# Side-chain swaps in a minibinder against an MGMT family protein

The binder covers a patch of an MGMT family protein formed by the N-terminal helix, a proline-rich loop and the edge of a later helix, where exposed hydrophobic side chains lie among charged ones. It is a 65-residue minibinder with two helices and a leading loop. All structures and binding outcomes here are computed rather than measured.

Target sequence: MAFEMAVYEVVRLIPRGKVSTYGAVARCAGKGGARAVGSALARNPFAPEVPCHRVVRSNGALGGFSGQTEGPEMDRKTRMLRAEGVEVVKGVVDMDRFGVEPG

Starting design: QNPPPSVDIWTREELERFLKNYEEKRQMLIDVLEKAKDENEKAMVRRMIAYLDLVREEVEKLLAQ

In silico complex, binder last:
């Protein structure tokens, strides 16, 4: 509960048009690791106002969205990022252009 | 300070779904607040409630157009 709320607090601060990583979110939330953040975001009851689609892997790969690496959930993640002005090429975001630390 | 919500990119269906579920989401946050043990956790949850209220205001503005 406290960890999940901390994750959601960190994620809601990621600006539109930018992305962060599971590891960066974990570091800002103060505990857990990237995998635990992924689990909390998969259960996010505040989507899309808490923008879990803005969290990607450290190399910019969208990775699993709701446990999927392809299919409708990945298409939704790609659509939402592109609507915010984030370029997604073959499932990868350029972290030099679009990456930020949360907070 | 809360960042502005980015609700302008939501579909109309997403805007309407948010309003349908807003009270339940807000009550969930109130329940978390009541169970919080320390002031840092309470402050975090209060910020999330304030954010949800800002999102609701922006959604209502878009639907009123």
């Amino acid at each position: 509960m406290a960890f999940e709320m901390a994750v959601y607090e960190v994620v809601r601060l990621i600006p539109r048009g930018k992305v962060s990583t599971y590891g960066a979110v974990a570091r800002c939330a103060g505990k857990g690791g990237a995998r635990a953040v992924g689990s909390a975001l998969a259960r996010n009851p505040f989507a899309p106002e808490v923008p879990c689609h803005r969290v990607v892997r450290s190399n910019g790969a969208l990775g699993g969205f709701s446990g999927q690496t392809e299919g409708p959930e990945m298409d939704r993640k790609t659509r939402m990022l592109r609507a915010e002005g984030v370029e997604v090429v073959k499932g990868v975001v350029d972290m030099d252009r679009f990456g930020v630390e949360p907070g | 300070q809360n960042p502005p919500p980015s609700v302008d990119i939501w579909t109309r269906e997403e805007l309407e779904r948010f309003l349908k579920n807003y009270e339940e989401k807000r009550q969930m946050l109130i329940d978390v607040l009541e169970k919080a043990k320390d002031e840092n956790e309470k402050a975090m949850v209060r910020r999330m409630i304030a954010y949800l209220d800002l999102v609701r205001e922006e959604v209502e503005k878009l639907l009123a157009q």

Each variant is made from, and compared with, the best design so far.

## 1. L52I

With L52I, predicted binding stays about level. Leu52, in the binder's second helix, packs against target Glu49, whereas isoleucine makes no lasting contact. This contact therefore seems to contribute little. The starting design is kept.

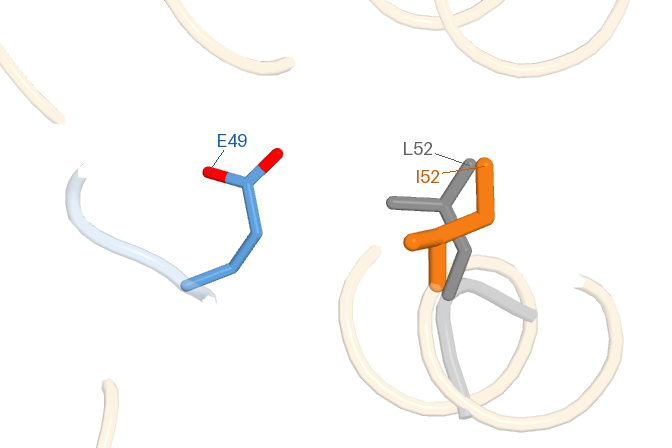
L52I near target Glu49, with the old side chain gray, the new one orange and target residues blue. Each close-up shows one of several predicted models, with close polar atoms joined by dashes; some don't hold up in repeat predictions, and the text doesn't count them.

## 2. I9W + K25D

I9W + K25D leaves the binder far weaker in the prediction, without a reliable pose. Binder Ile9 normally rests on target Ala83 and Glu84. Lys25, in the first helix, packs against target Phe46 and Glu49, hydrogen-bonds to the Ala47 backbone and forms a salt bridge with Glu49. Aspartate would repel that glutamate, and tryptophan may be too bulky, but the effects cannot be separated. Both are dropped.

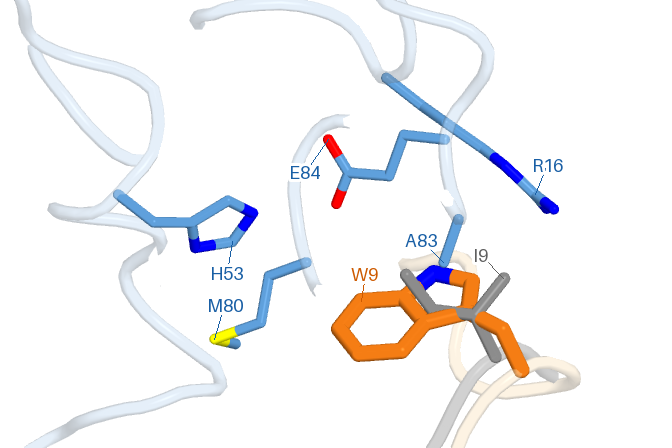
I9W laid onto the earlier pose, near target Arg16, His53, Met80, Ala83 and Glu84.

## 3. M44I

Carrying M44I, the binder is expected to attach more firmly. Both side chains pack from the second helix onto target Met5, Ala6 and Glu9, so the contacts alone do not explain the gain. The less flexible isoleucine may lose less freedom on binding. M44I is carried forward.

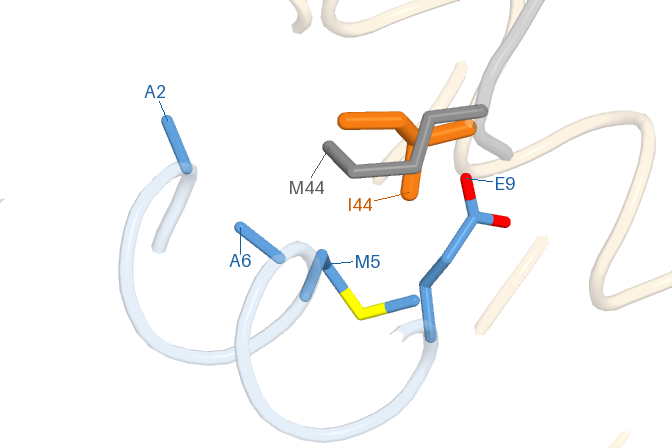
M44I beside target Ala2, Met5, Ala6 and Glu9.

## 4. K25H + L29E + V45L

Predicted binding falls sharply with K25H + L29E + V45L, and no dependable pose emerges. Binder Leu29 and Val45 both touch target Met5, and Leu29 also meets Phe46. Glutamate would bring charge into this hydrophobic cluster, while the shorter, mostly neutral histidine is unlikely to preserve the Lys25 salt bridge. Any of the swaps could contribute, and none is kept.

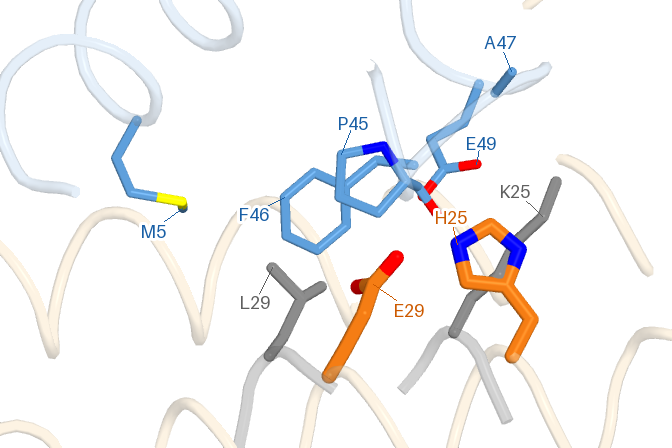
K25H and L29E near target Met5, Pro45, Phe46, Ala47 and Glu49.

## 5. S6L + M28W + M48D

S6L + M28W + M48D makes a much weaker predicted binder whose placement is uncertain. Leucine lacks the hydroxyl that binder Ser6 can offer to target Arg54. Tryptophan adds bulk where Met28 meets target Pro45 and Phe46. Aspartate puts a charge where Met48 nestles among target Met5, Tyr8, Arg12 and Val50. Each is a plausible cause, and all are discarded.

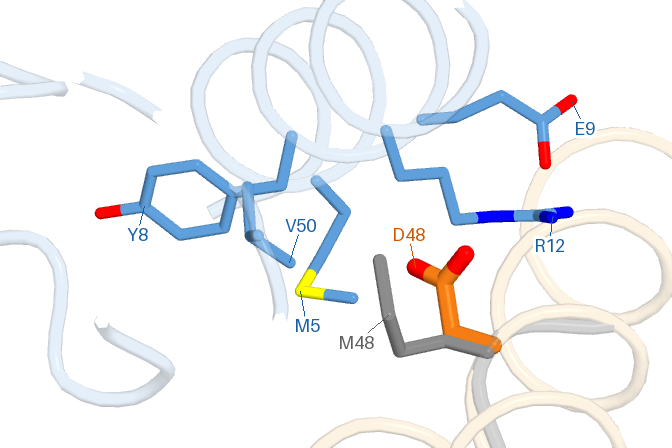
M48D laid onto the earlier pose, among target Met5, Tyr8, Glu9, Arg12 and Val50.

## 6. V55A

Carrying V55A, the binder is predicted to attach far less firmly, with no trustworthy pose. Val55, in the second helix, touches only target Glu49. Alanine would shorten that reach, but so modest a contact hardly explains so large a loss. The swap is not adopted here.

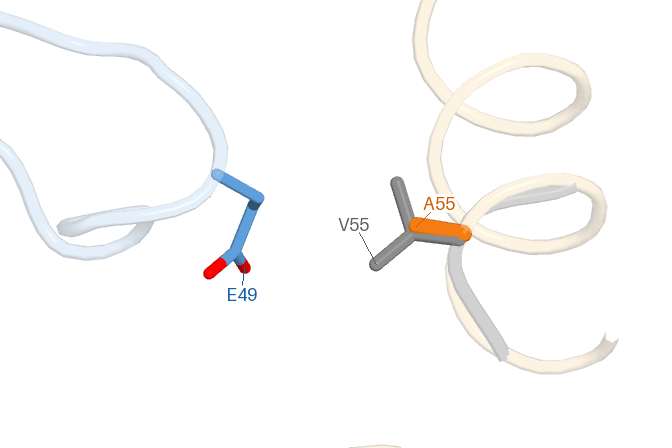
V55A laid onto the earlier pose, near target Glu49.

## 7. M48K

With M48K, computed binding drops steeply and the pose becomes unreliable. Lysine is about as long as binder Met48, but brings a positive charge into the pocket lined by target Met5, Tyr8, Val50 and the already positive Arg12. Together with the aspartate variant, this suggests that the pocket prefers an uncharged, hydrophobic occupant. Met48 stays.

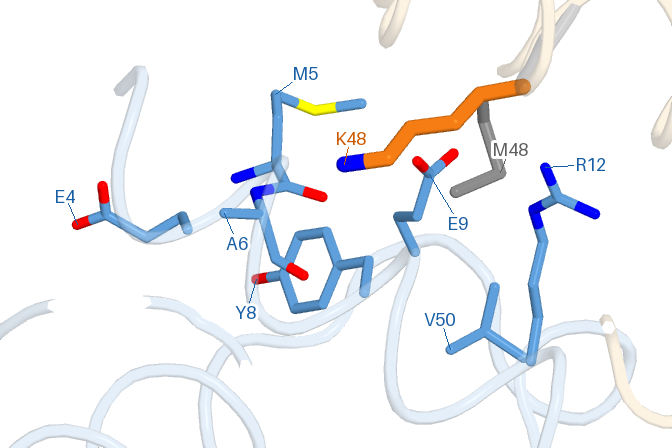
M48K laid onto the earlier pose, with target Met5, Tyr8, Arg12 and Val50 among the residues drawn.

## 8. D8N + L29M

D8N + L29M leaves a far weaker binder in the model, which cannot place it with confidence. Asparagine removes the charge behind the salt bridge from binder Asp8 to target Arg16. Methionine remains hydrophobic but may fit target Met5 and Phe46 less snugly than Leu29. Either could be responsible, and neither is kept.

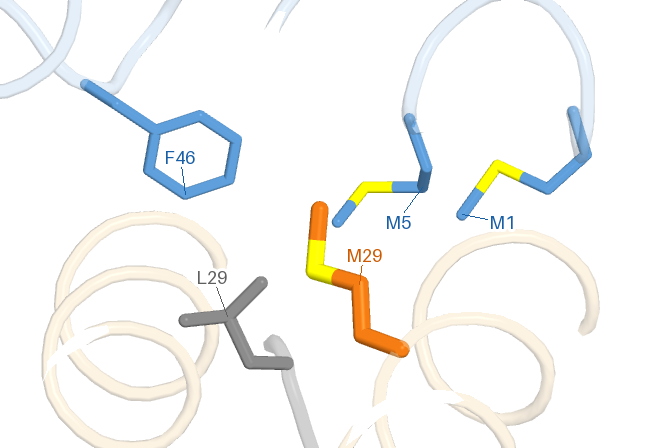
L29M beside target Met1, Met5 and Phe46.

## 9. N2E + L15K + V55A

Carrying N2E + L15K + V55A, the binder is expected to attach much more firmly. Binder Asn2 hydrogen-bonds to target Arg12. Glutamate forms a salt bridge there and packs against Leu13, although it also approaches the like-charged Glu9. Binder position 15 makes no lasting target contact with either side chain, Ala55 no longer reaches target Glu49, and Ile44 loses touch with target Ala6.

The salt bridge is an appealing explanation, but no variant isolates it. V55A, so costly alone, is tolerated in this company, showing that an outcome can depend on the surrounding sequence. All three swaps are carried forward.

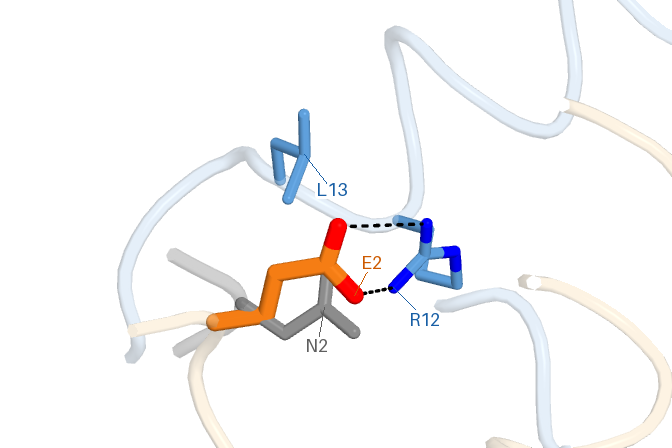
N2E beside target Arg12 and Leu13.

## 10. Y51D

Predicted binding declines greatly with Y51D, and no convincing pose remains. Binder Tyr51 packs against target Arg12 and Glu49 and hydrogen-bonds to the Glu49 backbone. Aspartate probably cannot span that gap, and it would bring negative charge near the glutamate. Tyr51 is retained.

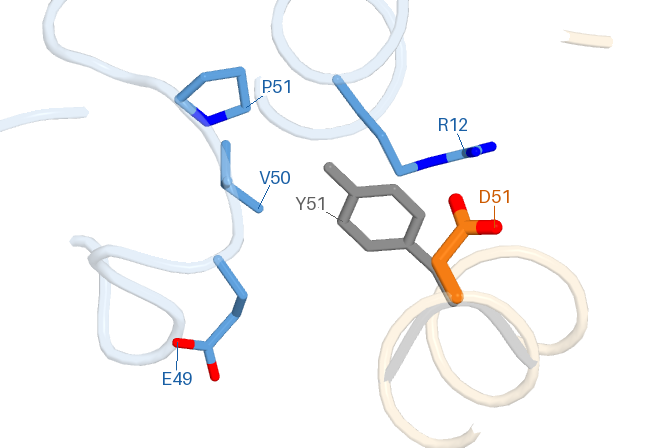
Y51D laid onto the earlier pose, near target Arg12, Glu49, Val50 and Pro51.

## 11. E24M + V59A

E24M + V59A yields a stronger predicted binder. Neither position, one in each binder helix, makes a persistent target contact before or after, so the contacts offer no explanation. Both new residues favor helices, and an indirect effect on the fold is possible. The pair is carried forward.

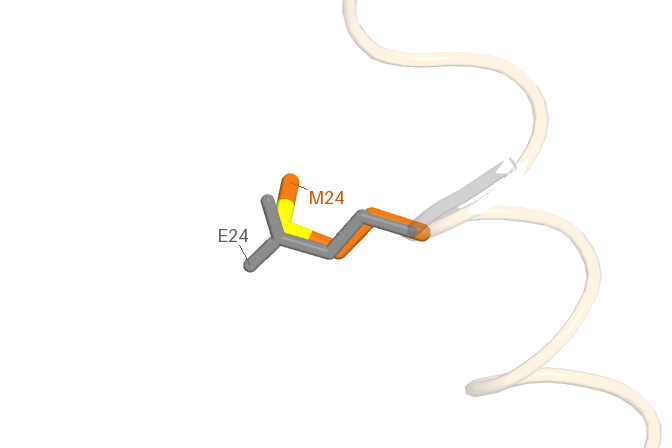
E24M, with no target residue close enough to be drawn.

## 12. K25R

Carrying K25R, the binder is modelled as attaching far less firmly. Arginine keeps the salt bridge to target Glu49, the packing on Phe46 and the hydrogen bond to the Ala47 backbone. It adds a bond to the Pro45 backbone but no longer packs against Glu49. Elsewhere, binder Ser6 gains a hydrogen bond to target Glu84.

These contacts do not readily account for the loss. The broader guanidinium group may fit the loop less well, implying that positive charge alone is insufficient. Lys25 stays.

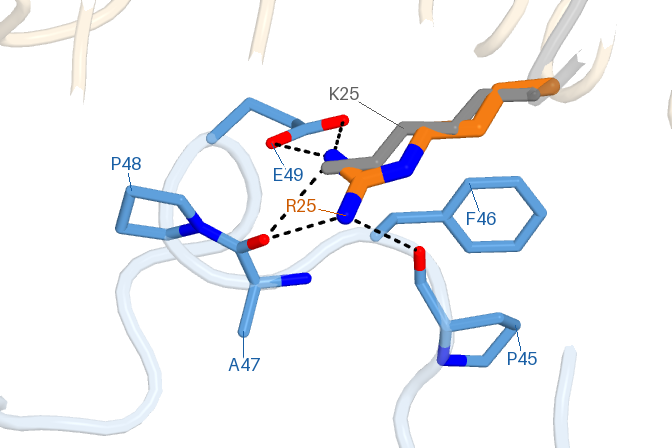
K25R against target Pro45, Phe46, Ala47, Pro48 and Glu49.

## 13. I9A + M28R + L52M

With I9A + M28R + L52M, expected binding falls a long way and the pose is uncertain. Binder Ile9 by now packs on target Met80, Ala83 and Glu84, with a backbone hydrogen bond to Arg79. Alanine would give up much of that packing. Arginine brings charge to the Met28 contact with target Pro45, and methionine alters the Leu52 contact with target Glu49. Their shares in the loss are unresolved, and none is kept.

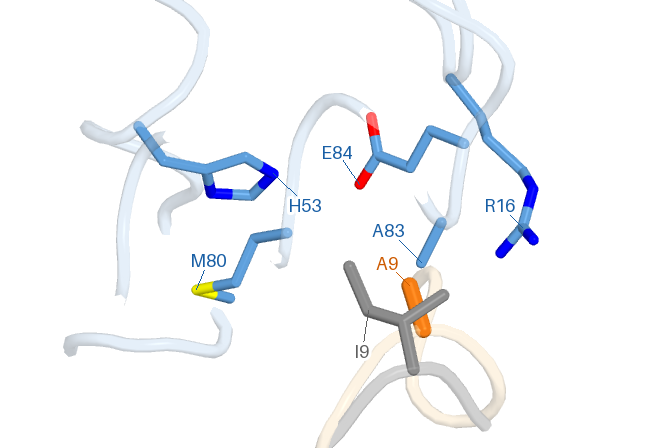
I9A near target Arg16, His53, Met80, Ala83 and Glu84.

## 14. F18P + L52F

F18P + L52F leaves the binder much weaker by prediction, lacking a credible pose. Binder Phe18 and Leu52 both lean on target Glu49. Proline removes an aromatic ring and is likely to distort the first helix, while phenylalanine at position 52 may crowd the site. Both are dropped.

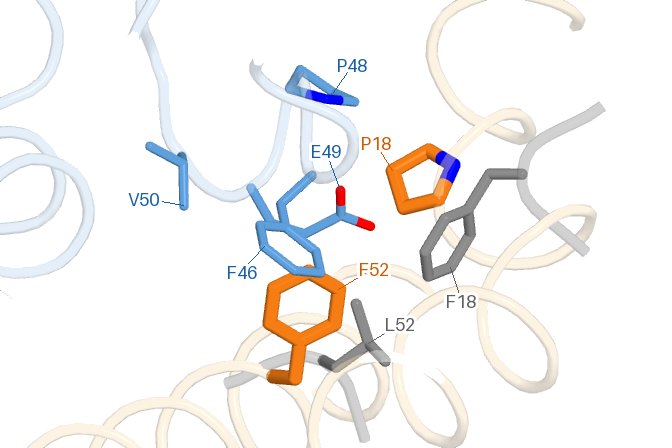
L52F and F18P near target Phe46, Pro48, Glu49 and Val50.

## 15. E41I + R47K

Carrying E41I + R47K, the binder is predicted to attach less firmly. Ile41 touches target Ala2 just as Glu41 does. Lys47 preserves the salt bridge to target Glu9 and avoids the close approach of Arg47 to the like-charged target Arg12. These contacts leave the decline unexplained, and the pair is not kept.

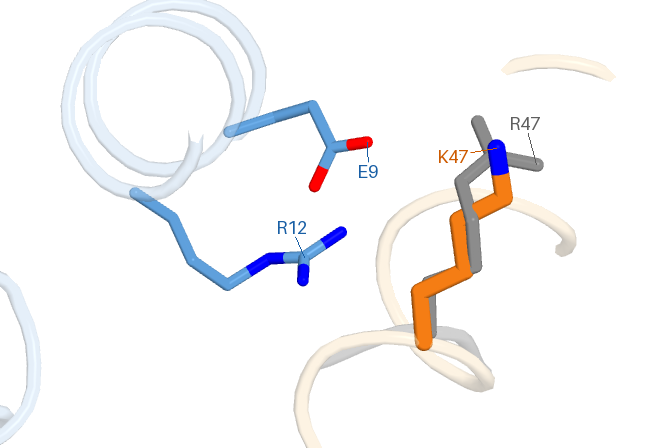
R47K beside target Glu9 and Arg12.

## 16. K25Y + M28F + E41T

Computed binding goes down markedly with K25Y + M28F + E41T, leaving no reliable pose. Tyrosine cannot replace the salt bridge from binder Lys25 to target Glu49, a possible cause consistent with the other swaps there. Phenylalanine also stiffens the side chain facing target Pro45, and threonine shortens the one facing target Ala2. All are discarded.

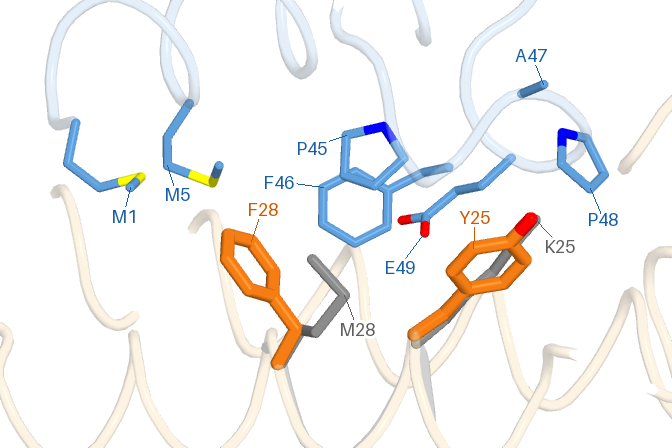
K25Y and M28F, with target Pro45, Phe46, Ala47 and Glu49 among the residues drawn.

## 17. P3L + I9L + Y51H

P3L + I9L + Y51H gives a far weaker predicted binder with no dependable placement. Binder Pro3 rests on target Leu13 and Pro15, and leucine may loosen the leading loop. Leu9 presents a different shape to target Met80 and Ala83, while histidine may fall short of the Tyr51 hydrogen bond to the target Glu49 backbone. No swap can be singled out, and none is kept.

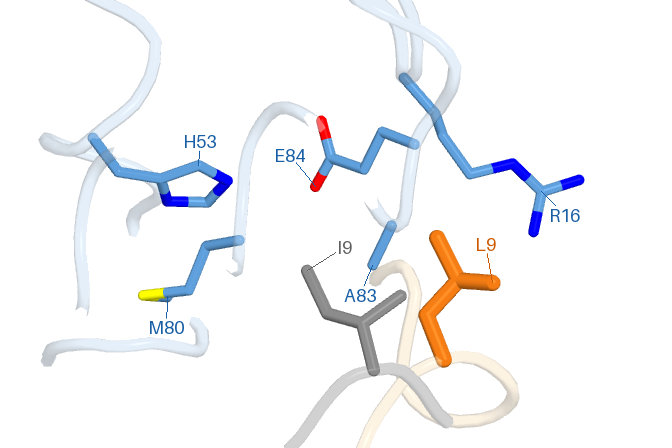
I9L near target Arg16, His53, Met80, Ala83 and Glu84.

## What the predictions favor

The best design overall is variant 11, carrying N2E + L15K + E24M + M44I + V55A + V59A. It is predicted to bind far better than the starting design, with a confidently modelled interface.

Final design: QEPPPSVDIWTREEKERFLKNYEMKRQMLIDVLEKAKDENEKAIVRRMIAYLDLAREEAEKLLAQ

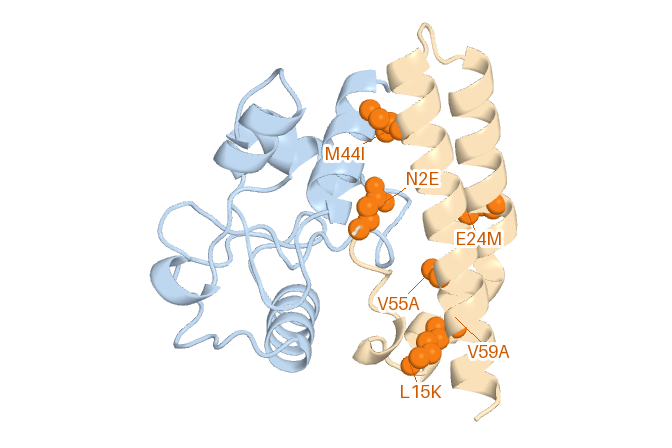
The final complex, with the target pale blue, the binder pale orange and side chains that differ from the start as orange spheres.

The predictions favor a hydrophobic center on the target's N-terminal helix: isoleucine at binder position 44, methionine at 48, and Leu29 and Val45 against target Met5. Around target Glu49, they favor lysine specifically at binder position 25 and tyrosine at 51, each also hydrogen-bonding to the loop's backbone. Binder position 52 accepts leucine or isoleucine.

At the rim, the favored design pairs binder Glu2 with target Arg12, Asp8 with Arg16, Glu14 with Arg76 and Arg79, and Arg47 with Glu9, while binder Ile9 covers target Met80 and Ala83. None of these rim contacts is tested in isolation.

The clearest things to avoid are charge at binder position 48, aspartate at 51 and replacement of Lys25, even by arginine. Alanine at 55 is favored only alongside the swaps that accompany it.